# Shaping a minibinder against a PTS subunit IIB

The starting design is a helical minibinder of 82 residues, and it has no well-defined position on its target, the PTS sugar transporter subunit IIB from the Terrabacteria group. Every structure and binding outcome here comes from computation rather than measurement.

Target: MPVKTIMLVCNAGMSTSMLVNKMNQVVEKENKEYTIFAVSSSRVQEEIASKNIDLILLGPQIRYMEDSIKSQVGDVPVHVIDMLDYGTMNAAHVLQTVEDYIMKDDTNE

Starting design: SRVERTLREMRRLKDELMRRYGDDEEAKELIEEFADFQIFRLKLAVALGSRELIEDAIELYEMYKDFHLRKVREIRRRSLRQ

Predicted structure:
Amino acid sequence: MPVKTIMLVCNAGMSTSMLVNKMNQVVEKENKEYTIFAVSSSRVQEEIASKNIDLILLGPQIRYMEDSIKSQVGDVPVHVIDMLDYGTMNAAHVLQTVEDYIMKDDTNE
Amino acid sequence: SRVERTLREMRRLKDELMRRYGDDEEAKELIEEFADFQIFRLKLAVALGSRELIEDAIELYEMYKDFHLRKVREIRRRSLRQ
């Protein structure tokens, strides 16, 4: 059964790892089918080359890199995490927005 | 208050790590990002008036503090090997 793979990206590597940990707690508690992990922006090309990534989320502190990352990853959707969600570590809402992005892509409605 | 004590600790930890490791640019960036993010999160929780968010901000800081220290030290070890 295909599991959707979500990659979170930041420069310094700590803040998105904290958010990923909280998101994985929600995934586990709700028995959802997601693989979620974080990398630094310097590792994006390597990860895209070695994995099937379904969605990329950028930490808001690296919003300025959005166009550069889009050029590296081809057709993989790229979205910036909401600053309020990020600052409050609202993992459930971030995950809801992930599901909304994935549903929009699937239904094209 | 617990908020004030935690903010003071966050700043003291930042200052100490900067003195010890701040000559390495990679370590400096990590130290600054961690401290600034944790201070931002706690101040945001206070501004929103949410006891739950305040407790969460403090707990996550305490939970990740040791991991942060290990990552900063690992950067120094890699530098010394090179």
């Amino acid at each position: 059964m295909p599991v959707k793979t979500i990659m979170l990206v930041c420069n310094a590597g700590m803040s998105t790892s904290m958010l990923v940990n909280k998101m994985n707690q929600v995934v586990e508690k709700e028995n959802k089918e997601y693989t979620i992990f974080a990398v630094s922006s310097s590792r994006v090309q390597e990860e895209i080359a070695s994995k099937n990534i379904d969605l990329i989320l950028l930490g808001p502190q690296i919003r300025y890199m959005e166009d550069s990352i889009k050029s590296q990853v081809g057709d993989v959707p790229v979205h910036v995490i909401d600053m309020l969600d990020y600052g409050t570590m609202n993992a459930a809402h971030v995950l809801q927005t992930v599901e909304d992005y994935i549903m929009k892509d699937d239904t094209n409605e | 208050s617990r908020v004030e004590r935690t903010l003071r600790e966050m700043r003291r930890l930042k200052d100490e790590l900067m003195r010890r490791y701040g000559d390495d640019e990679e370590a400096k960036e990590l130290i600054e990002e961690f401290a600034d993010f944790q201070i931002f999160r706690l101040k945001l929780a206070v501004a929103l008036g949410s006891r739950e968010l305040i407790e969460d901000a403090i707990e996550l800081y305490e939970m990740y503090k040791d991991f942060h220290l290990r990552k900063v030290r690992e950067i120094r070890r890699r530098s010394l090997r090179q």

Each variant is built on the best design so far, the incumbent, and compared with it. Mutations are always in the binder, and target residues are identified as such.

## L30A + M63K

L30 lies in helix 2 and M63 in helix 3, neither with assignable contacts. What happens when one shrinks and the other gains a charge?

Result: The pair is predicted to be beneficial and becomes the incumbent. A pose emerges, with A30 grazing target A12 and M14 and K63 making no lasting contact. Alanine may leave room for that target loop, though either mutation could be responsible.

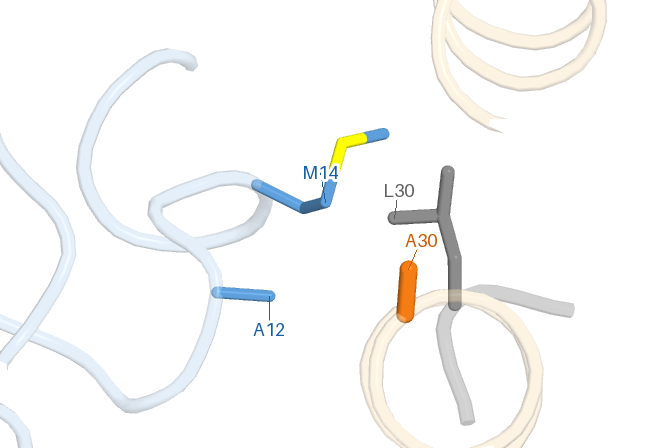
L30A near target A12 and M14, with the old side chain gray, the new one orange and target residues blue. The close-ups each come from a single predicted structure, whose polar contacts are dashed; a bond that most other predictions lack is treated as absent in the text.

## Y64W + F67K

In helix 3, Y64 rests on target M18 and hydrogen-bonds to N21, while F67 rests on target M14. How do tryptophan and lysine compare?

Result: Predicted to be beneficial, both mutations are kept. W64 spreads across target M14, S17, M18 and N21, K67 only brushes M14, and binder F34 now meets M14. The broad indole plausibly suits these flexible methionines.

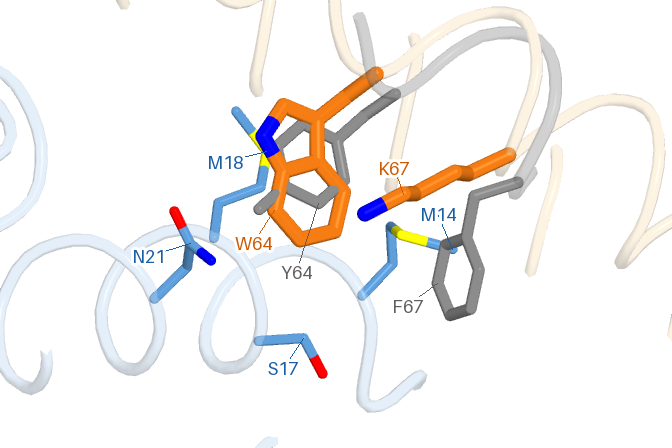
Y64W + F67K with target M14, S17, M18 and N21.

## D56K + L60H

Further back along helix 3, D56 forms a salt bridge with target K22, and L60 lies against target K22 and M89. What follows from a charge reversal and a polar ring?

Result: The change is predicted to be strongly deleterious. No reliable pose remains. K56 may repel the target lysine, and histidine may fit poorly against methionine.

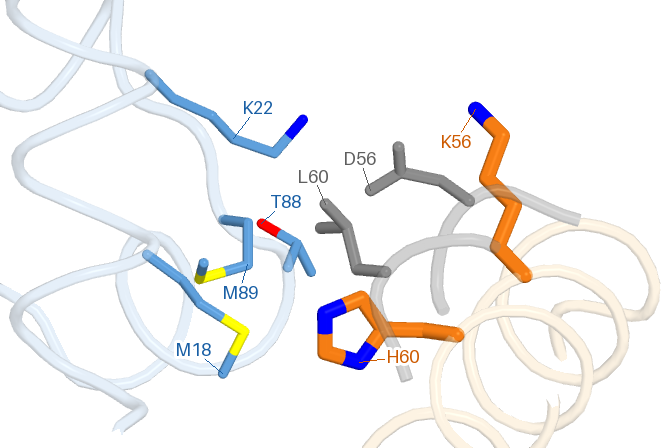
D56K + L60H with target M18, K22, T88 and M89.

## F37Y + L53A + D56N + K71E

F37, in helix 2, nestles among target S15, M18, Y86 and M89. In helix 3, L53 touches target T88, D56 pairs with K22, and K71 hydrogen-bonds to the A12 backbone while touching M14. What if all four change?

Result: This variant is predicted to be highly deleterious, and its placement becomes uncertain. Burying a hydroxyl at 37 could be costly, but the other mutations are also suspects.

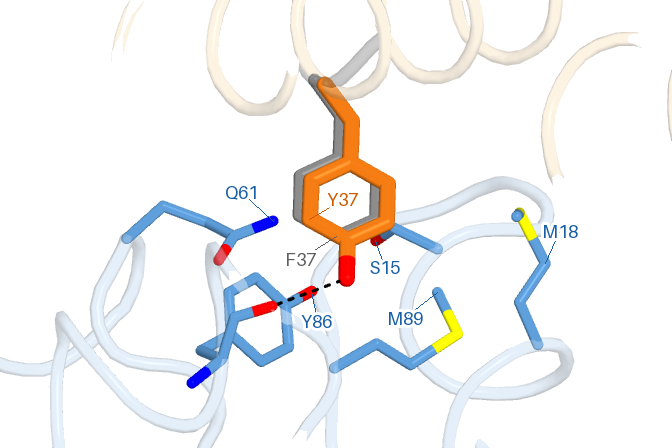
F37Y with target S15, M18, Q61, Y86 and M89.

## E29V + R41H

In helix 2, E29 skims target A12, and R41 lies on target G87 and M89. What do shorter side chains do here?

Result: The combination is predicted to be beneficial and takes over as incumbent. V29 meets target N11, while H41 touches target T88 and M89 and hydrogen-bonds to the G87 backbone. Binder E33 gains contact with target C10 and a hydrogen bond to the G13 backbone, suggesting closer seating. The D56 salt bridge disappears, so it seems dispensable.

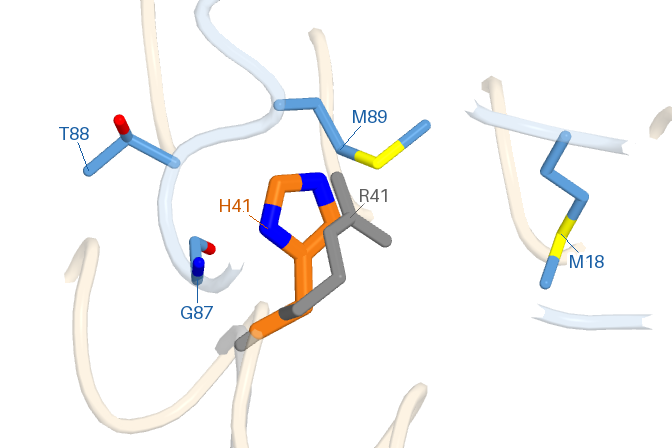
E29V + R41H is represented by R41H, with target M18, G87, T88 and M89.

## F37L + L44K + L60A + K71F

F37 occupies its pocket by target Y86, L44 in helix 2 covers target G87 and T88, L60 touches target M18 and M89, and K71 bonds to the target A12 backbone. How does this set of replacements fare?

Result: The set is predicted to be severely deleterious. The binder has no dependable pose, perhaps because nonpolar bulk is lost at 37 and 60 while a charge arrives at 44.

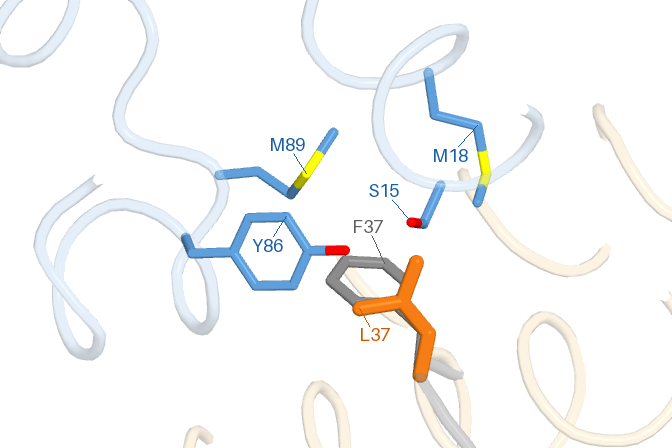
F37L, overlaid on the incumbent's pose, with target S15, M18, Y86 and M89.

## E33K + W64N

E33, in helix 2, hydrogen-bonds to the target backbone from N11 through S15 and to the S15 side chain. W64 covers target M14, S17, M18 and N21. What do lysine and asparagine offer?

Result: They are predicted to be very deleterious, leaving no settled pose. Backbone NH groups where a loop enters a helix often welcome a carboxylate, which lysine cannot imitate. Asparagine also gives up the indole's surface.

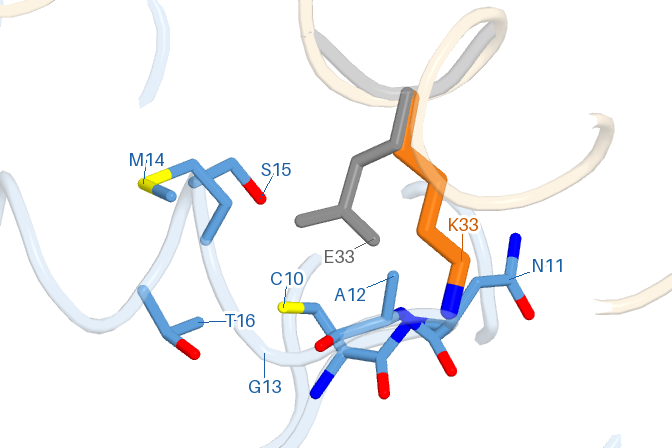
E33K, overlaid on the incumbent's pose, with target C10 through T16.

## Q38E + L48T

Both sit in helix 2, where Q38 brushes target M18 and L48 brushes target L84 and T88. How much do such light contacts matter?

Result: Changing them is predicted to be strongly deleterious. The pose becomes unreliable, which these slight contacts do not explain. A charge near the nonpolar interface or a weakened helix might contribute.

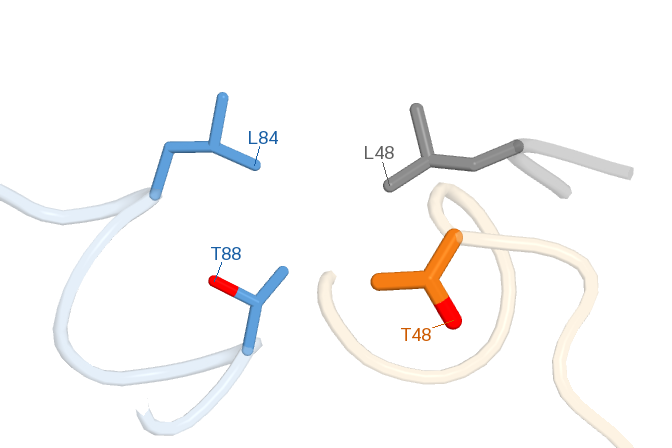
L48T with target L84 and T88.

## F40S + L44V

On neighbouring turns of helix 2, F40 touches target M83 and G87, and L44 touches target G87 and T88. What happens when both shrink?

Result: The pair is predicted to be highly deleterious. S40 loses steady contact, V44 only grazes target T88, and binder V29 leaves target N11. Glycine exposes a flat patch at target G87, which these short side chains probably cannot cover.

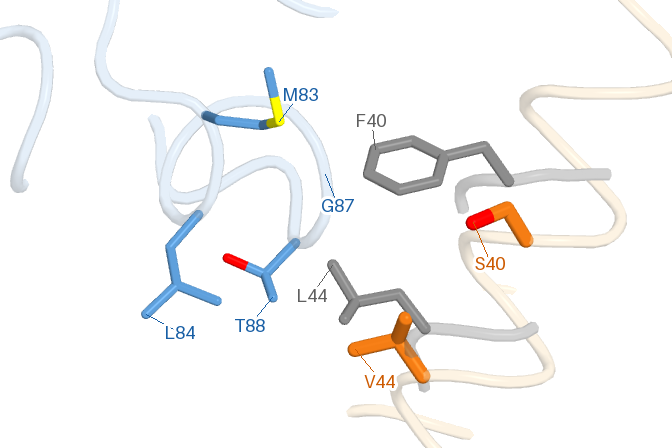
F40S + L44V with target M83, L84, G87 and T88.

## A30G + Q38N

A30 lightly touches target A12, as Q38 does target M18. What is the effect of trimming a carbon from each?

Result: The trimming is predicted to be severely deleterious. Both light contacts persist, but binder E33 loses its hydrogen bonds to the target A12 and G13 backbone. Helix 2 may shift or loosen, although the local contacts offer no clear explanation.

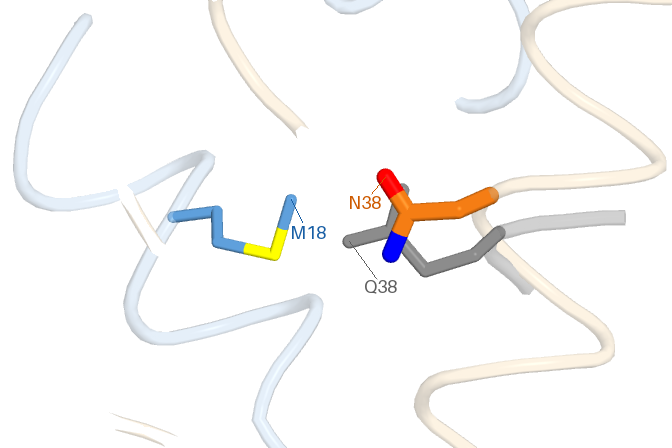
Q38N with target M18.

## E16R + V29E

E16, in helix 1, has no regular target partner, while V29 rests on target N11. What if 16 reverses charge and 29 returns to glutamate?

Result: This is predicted to be strongly deleterious. R16 stays off the target, E29 merely skims target A12, and binder E33 again loses its bonds to the A12 and G13 backbone. Valine probably helps seat the loop, though an indirect effect of R16 remains possible.

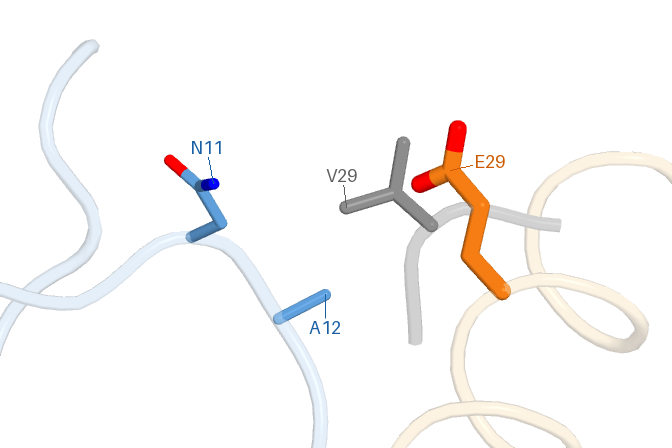
V29E with target N11 and A12.

## V29T + E33T

V29 touches target N11, and E33 bonds along the target loop leading into S15. How does threonine serve in both places?

Result: The double mutation is predicted to be very deleterious. No trustworthy pose is found. Threonine keeps valine's shape at 29, but at 33 it lacks the charge that the loop appears to favor.

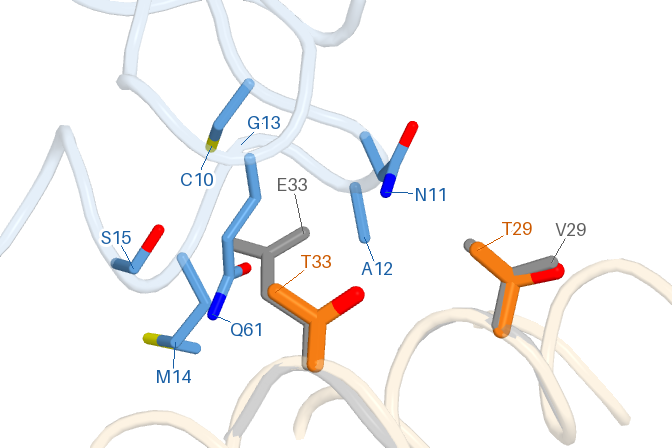
V29T + E33T, overlaid on the incumbent's pose, with target C10 through S15 and Q61.

## F40V + L44I

F40 and L44 share target G87, with M83 and T88 on either side. What about replacements that remain nonpolar?

Result: They are predicted to be highly deleterious. V40 makes no lasting contact, I44 keeps only target G87, and binder E33 loses its bond to the target S15 side chain. Shape seems to matter as well as hydrophobicity, and β-branched residues also suit helices less well.

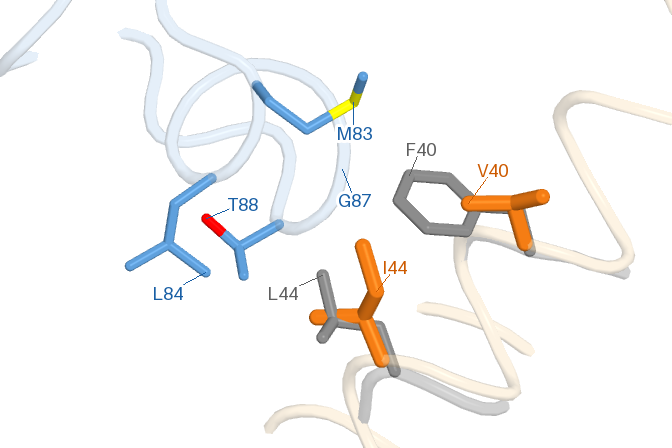
F40V + L44I with target M83, L84, G87 and T88.

## L44M + K63R

L44 covers target G87 and T88, while K63 now just reaches target N21 and Q25. What do two conservative swaps bring?

Result: The swaps are predicted to be deleterious. M44 retains target G87 but loses T88, and R63 has no consistent contact. Leucine's fork may span this patch better than an unbranched chain.

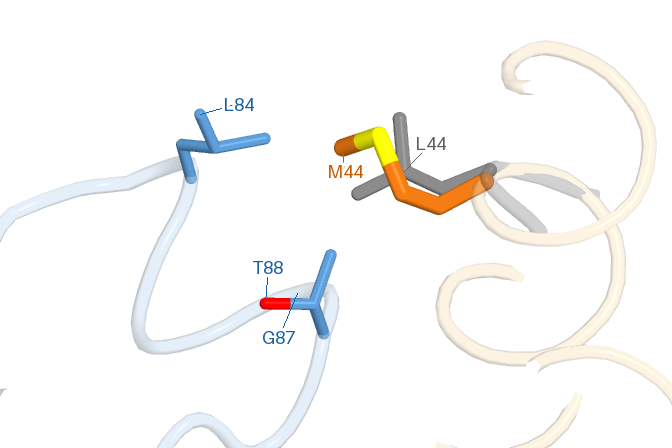
L44M with target L84, G87 and T88.

## F37S + Q38V

F37 contacts target S15, M18, Y86 and M89, and Q38 brushes target M18. What if the first turns polar and the second nonpolar?

Result: The exchange is predicted to be severely deleterious. The binder's position is no longer defined. Serine would leave the pocket largely empty, a likely cost, though valine may add to it.

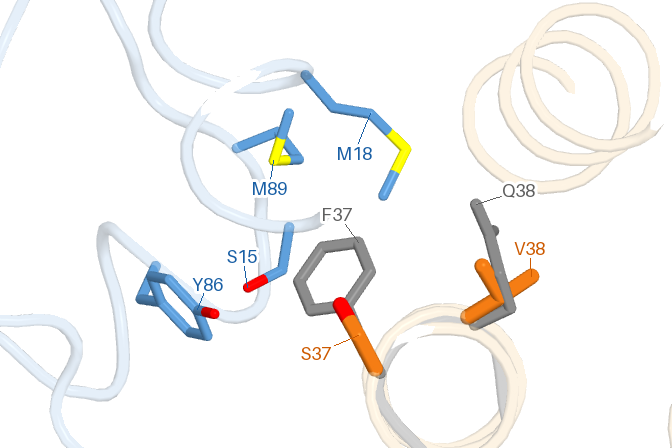
F37S + Q38V, overlaid on the incumbent's pose, with target S15, M18, Y86 and M89.

## E33D + A35G + Q38S + F40W

Along helix 2, E33 bonds to the target's N11 to S15 stretch, A35 has no steady partner, Q38 grazes target M18, and F40 touches target M83 and G87. How do three smaller residues and a larger one fare?

Result: Together they are predicted to be beneficial, giving a new incumbent. D33 hydrogen-bonds to the target M14 and S15 backbone and to the S15 and Q61 side chains. W40 keeps phenylalanine's partners, while G35 and S38 make no steady contact. Binder L44 gains target L84, and H41 loses its bond to G87. The shorter carboxylate may fit better, but no mutation can be credited alone.

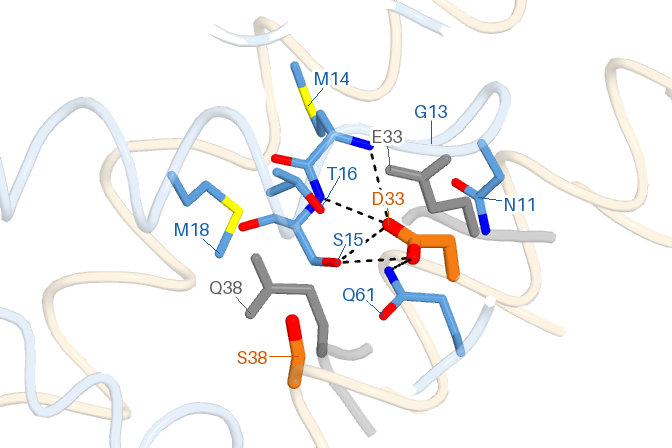
E33D + Q38S with target N11, G13, M14, S15, T16, M18 and Q61.

## W40T + K71W

W40 lies on target M83 and G87, and K71 touches target M14 and bonds to the A12 backbone. What if the tryptophan changes address?

Result: The move is predicted to be neutral, so the incumbent stays. T40 loses contact, W71 reproduces lysine's interactions, and binder H41 gains a bond to the target T88 backbone. Either the ring at 40 is dispensable here or other changes offset its loss.

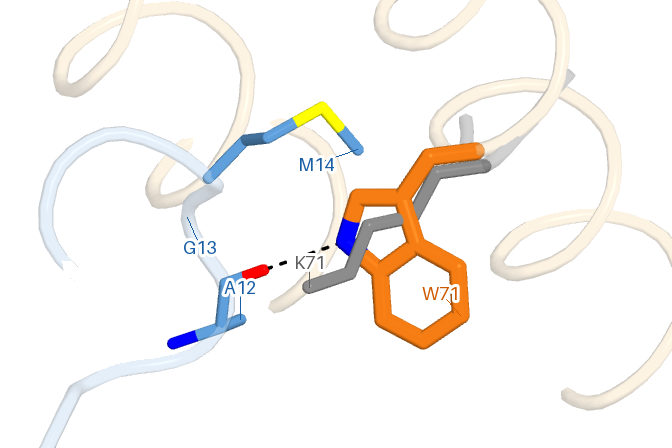
K71W with target A12, G13 and M14.

## D33H + L44A

D33 bonds to target M14, S15 and Q61, while L44 spans target L84, G87 and T88. How do histidine and alanine compare?

Result: Both together are predicted to be strongly deleterious. The pose cannot be assigned with confidence, probably because the loop loses its carboxylate and the G87 patch loses cover.

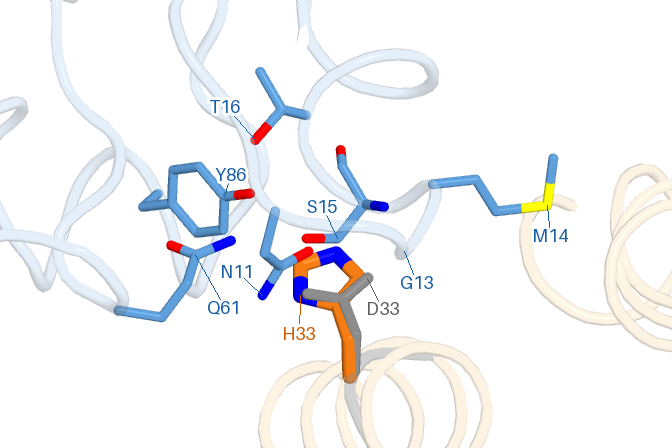
D33H, overlaid on the incumbent's pose, with target N11, G13, M14, S15, T16, Q61 and Y86.

## H41P + L44F

H41 rests on target T88 and M89, beside L44 on target L84, G87 and T88. What do proline and phenylalanine do there?

Result: This variant is predicted to be highly deleterious and has no secure pose. Proline probably disrupts helix 2, so phenylalanine's own effect is unclear.

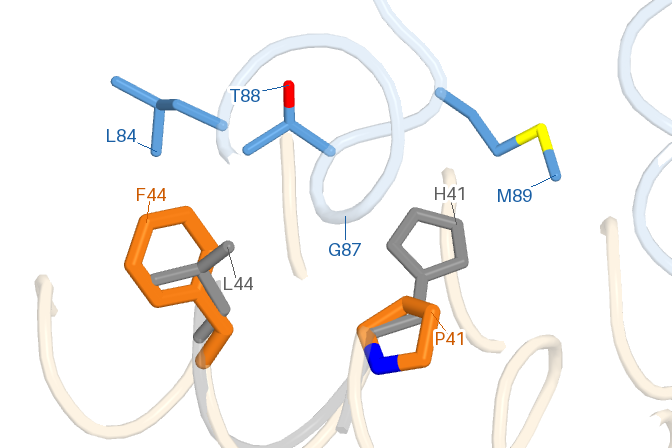
H41P + L44F, overlaid on the incumbent's pose, with target L84, G87, T88 and M89.

## What this target wants

The best design carries L30A + M63K, Y64W + F67K, E29V + R41H and E33D + A35G + Q38S + F40W. It is predicted to bind far better than the start, with a confidently modelled interface.

Final design: SRVERTLREMRRLKDELMRRYGDDEEAKVAIEDFGDFSIWHLKLAVALGSRELIEDAIELYEKWKDKHLRKVREIRRRSLRQ

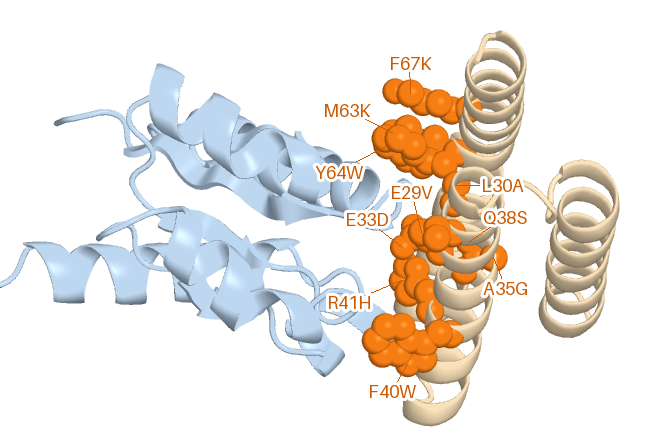
The final complex, with the target pale blue, the binder pale orange and side chains that differ from the start as orange spheres.

Every variant combines mutations, so single-position preferences are inferences. In helix 2, the predictions favor a carboxylate at 33 facing the target's G13 to S15 segment, with valine at 29 beside target N11 and A12. They favor phenylalanine at 37 among target S15, M18, Y86 and M89, histidine at 41 by T88 and M89, and leucine at 44 over L84, G87 and T88. An aromatic ring fits at 40, although threonine is tolerated alongside W71.

The target's methionines appear to want broad nonpolar cover from binder F34, L60 and W64, with K67 and H68 also touching target M14. Position 71 accepts a side chain able to donate a hydrogen bond to the target A12 backbone, lysine or tryptophan.

The predictions disfavor variants that remove the acid at 33, replace F37 or L44, put small or polar residues at 60 or 64, or place proline within helix 2.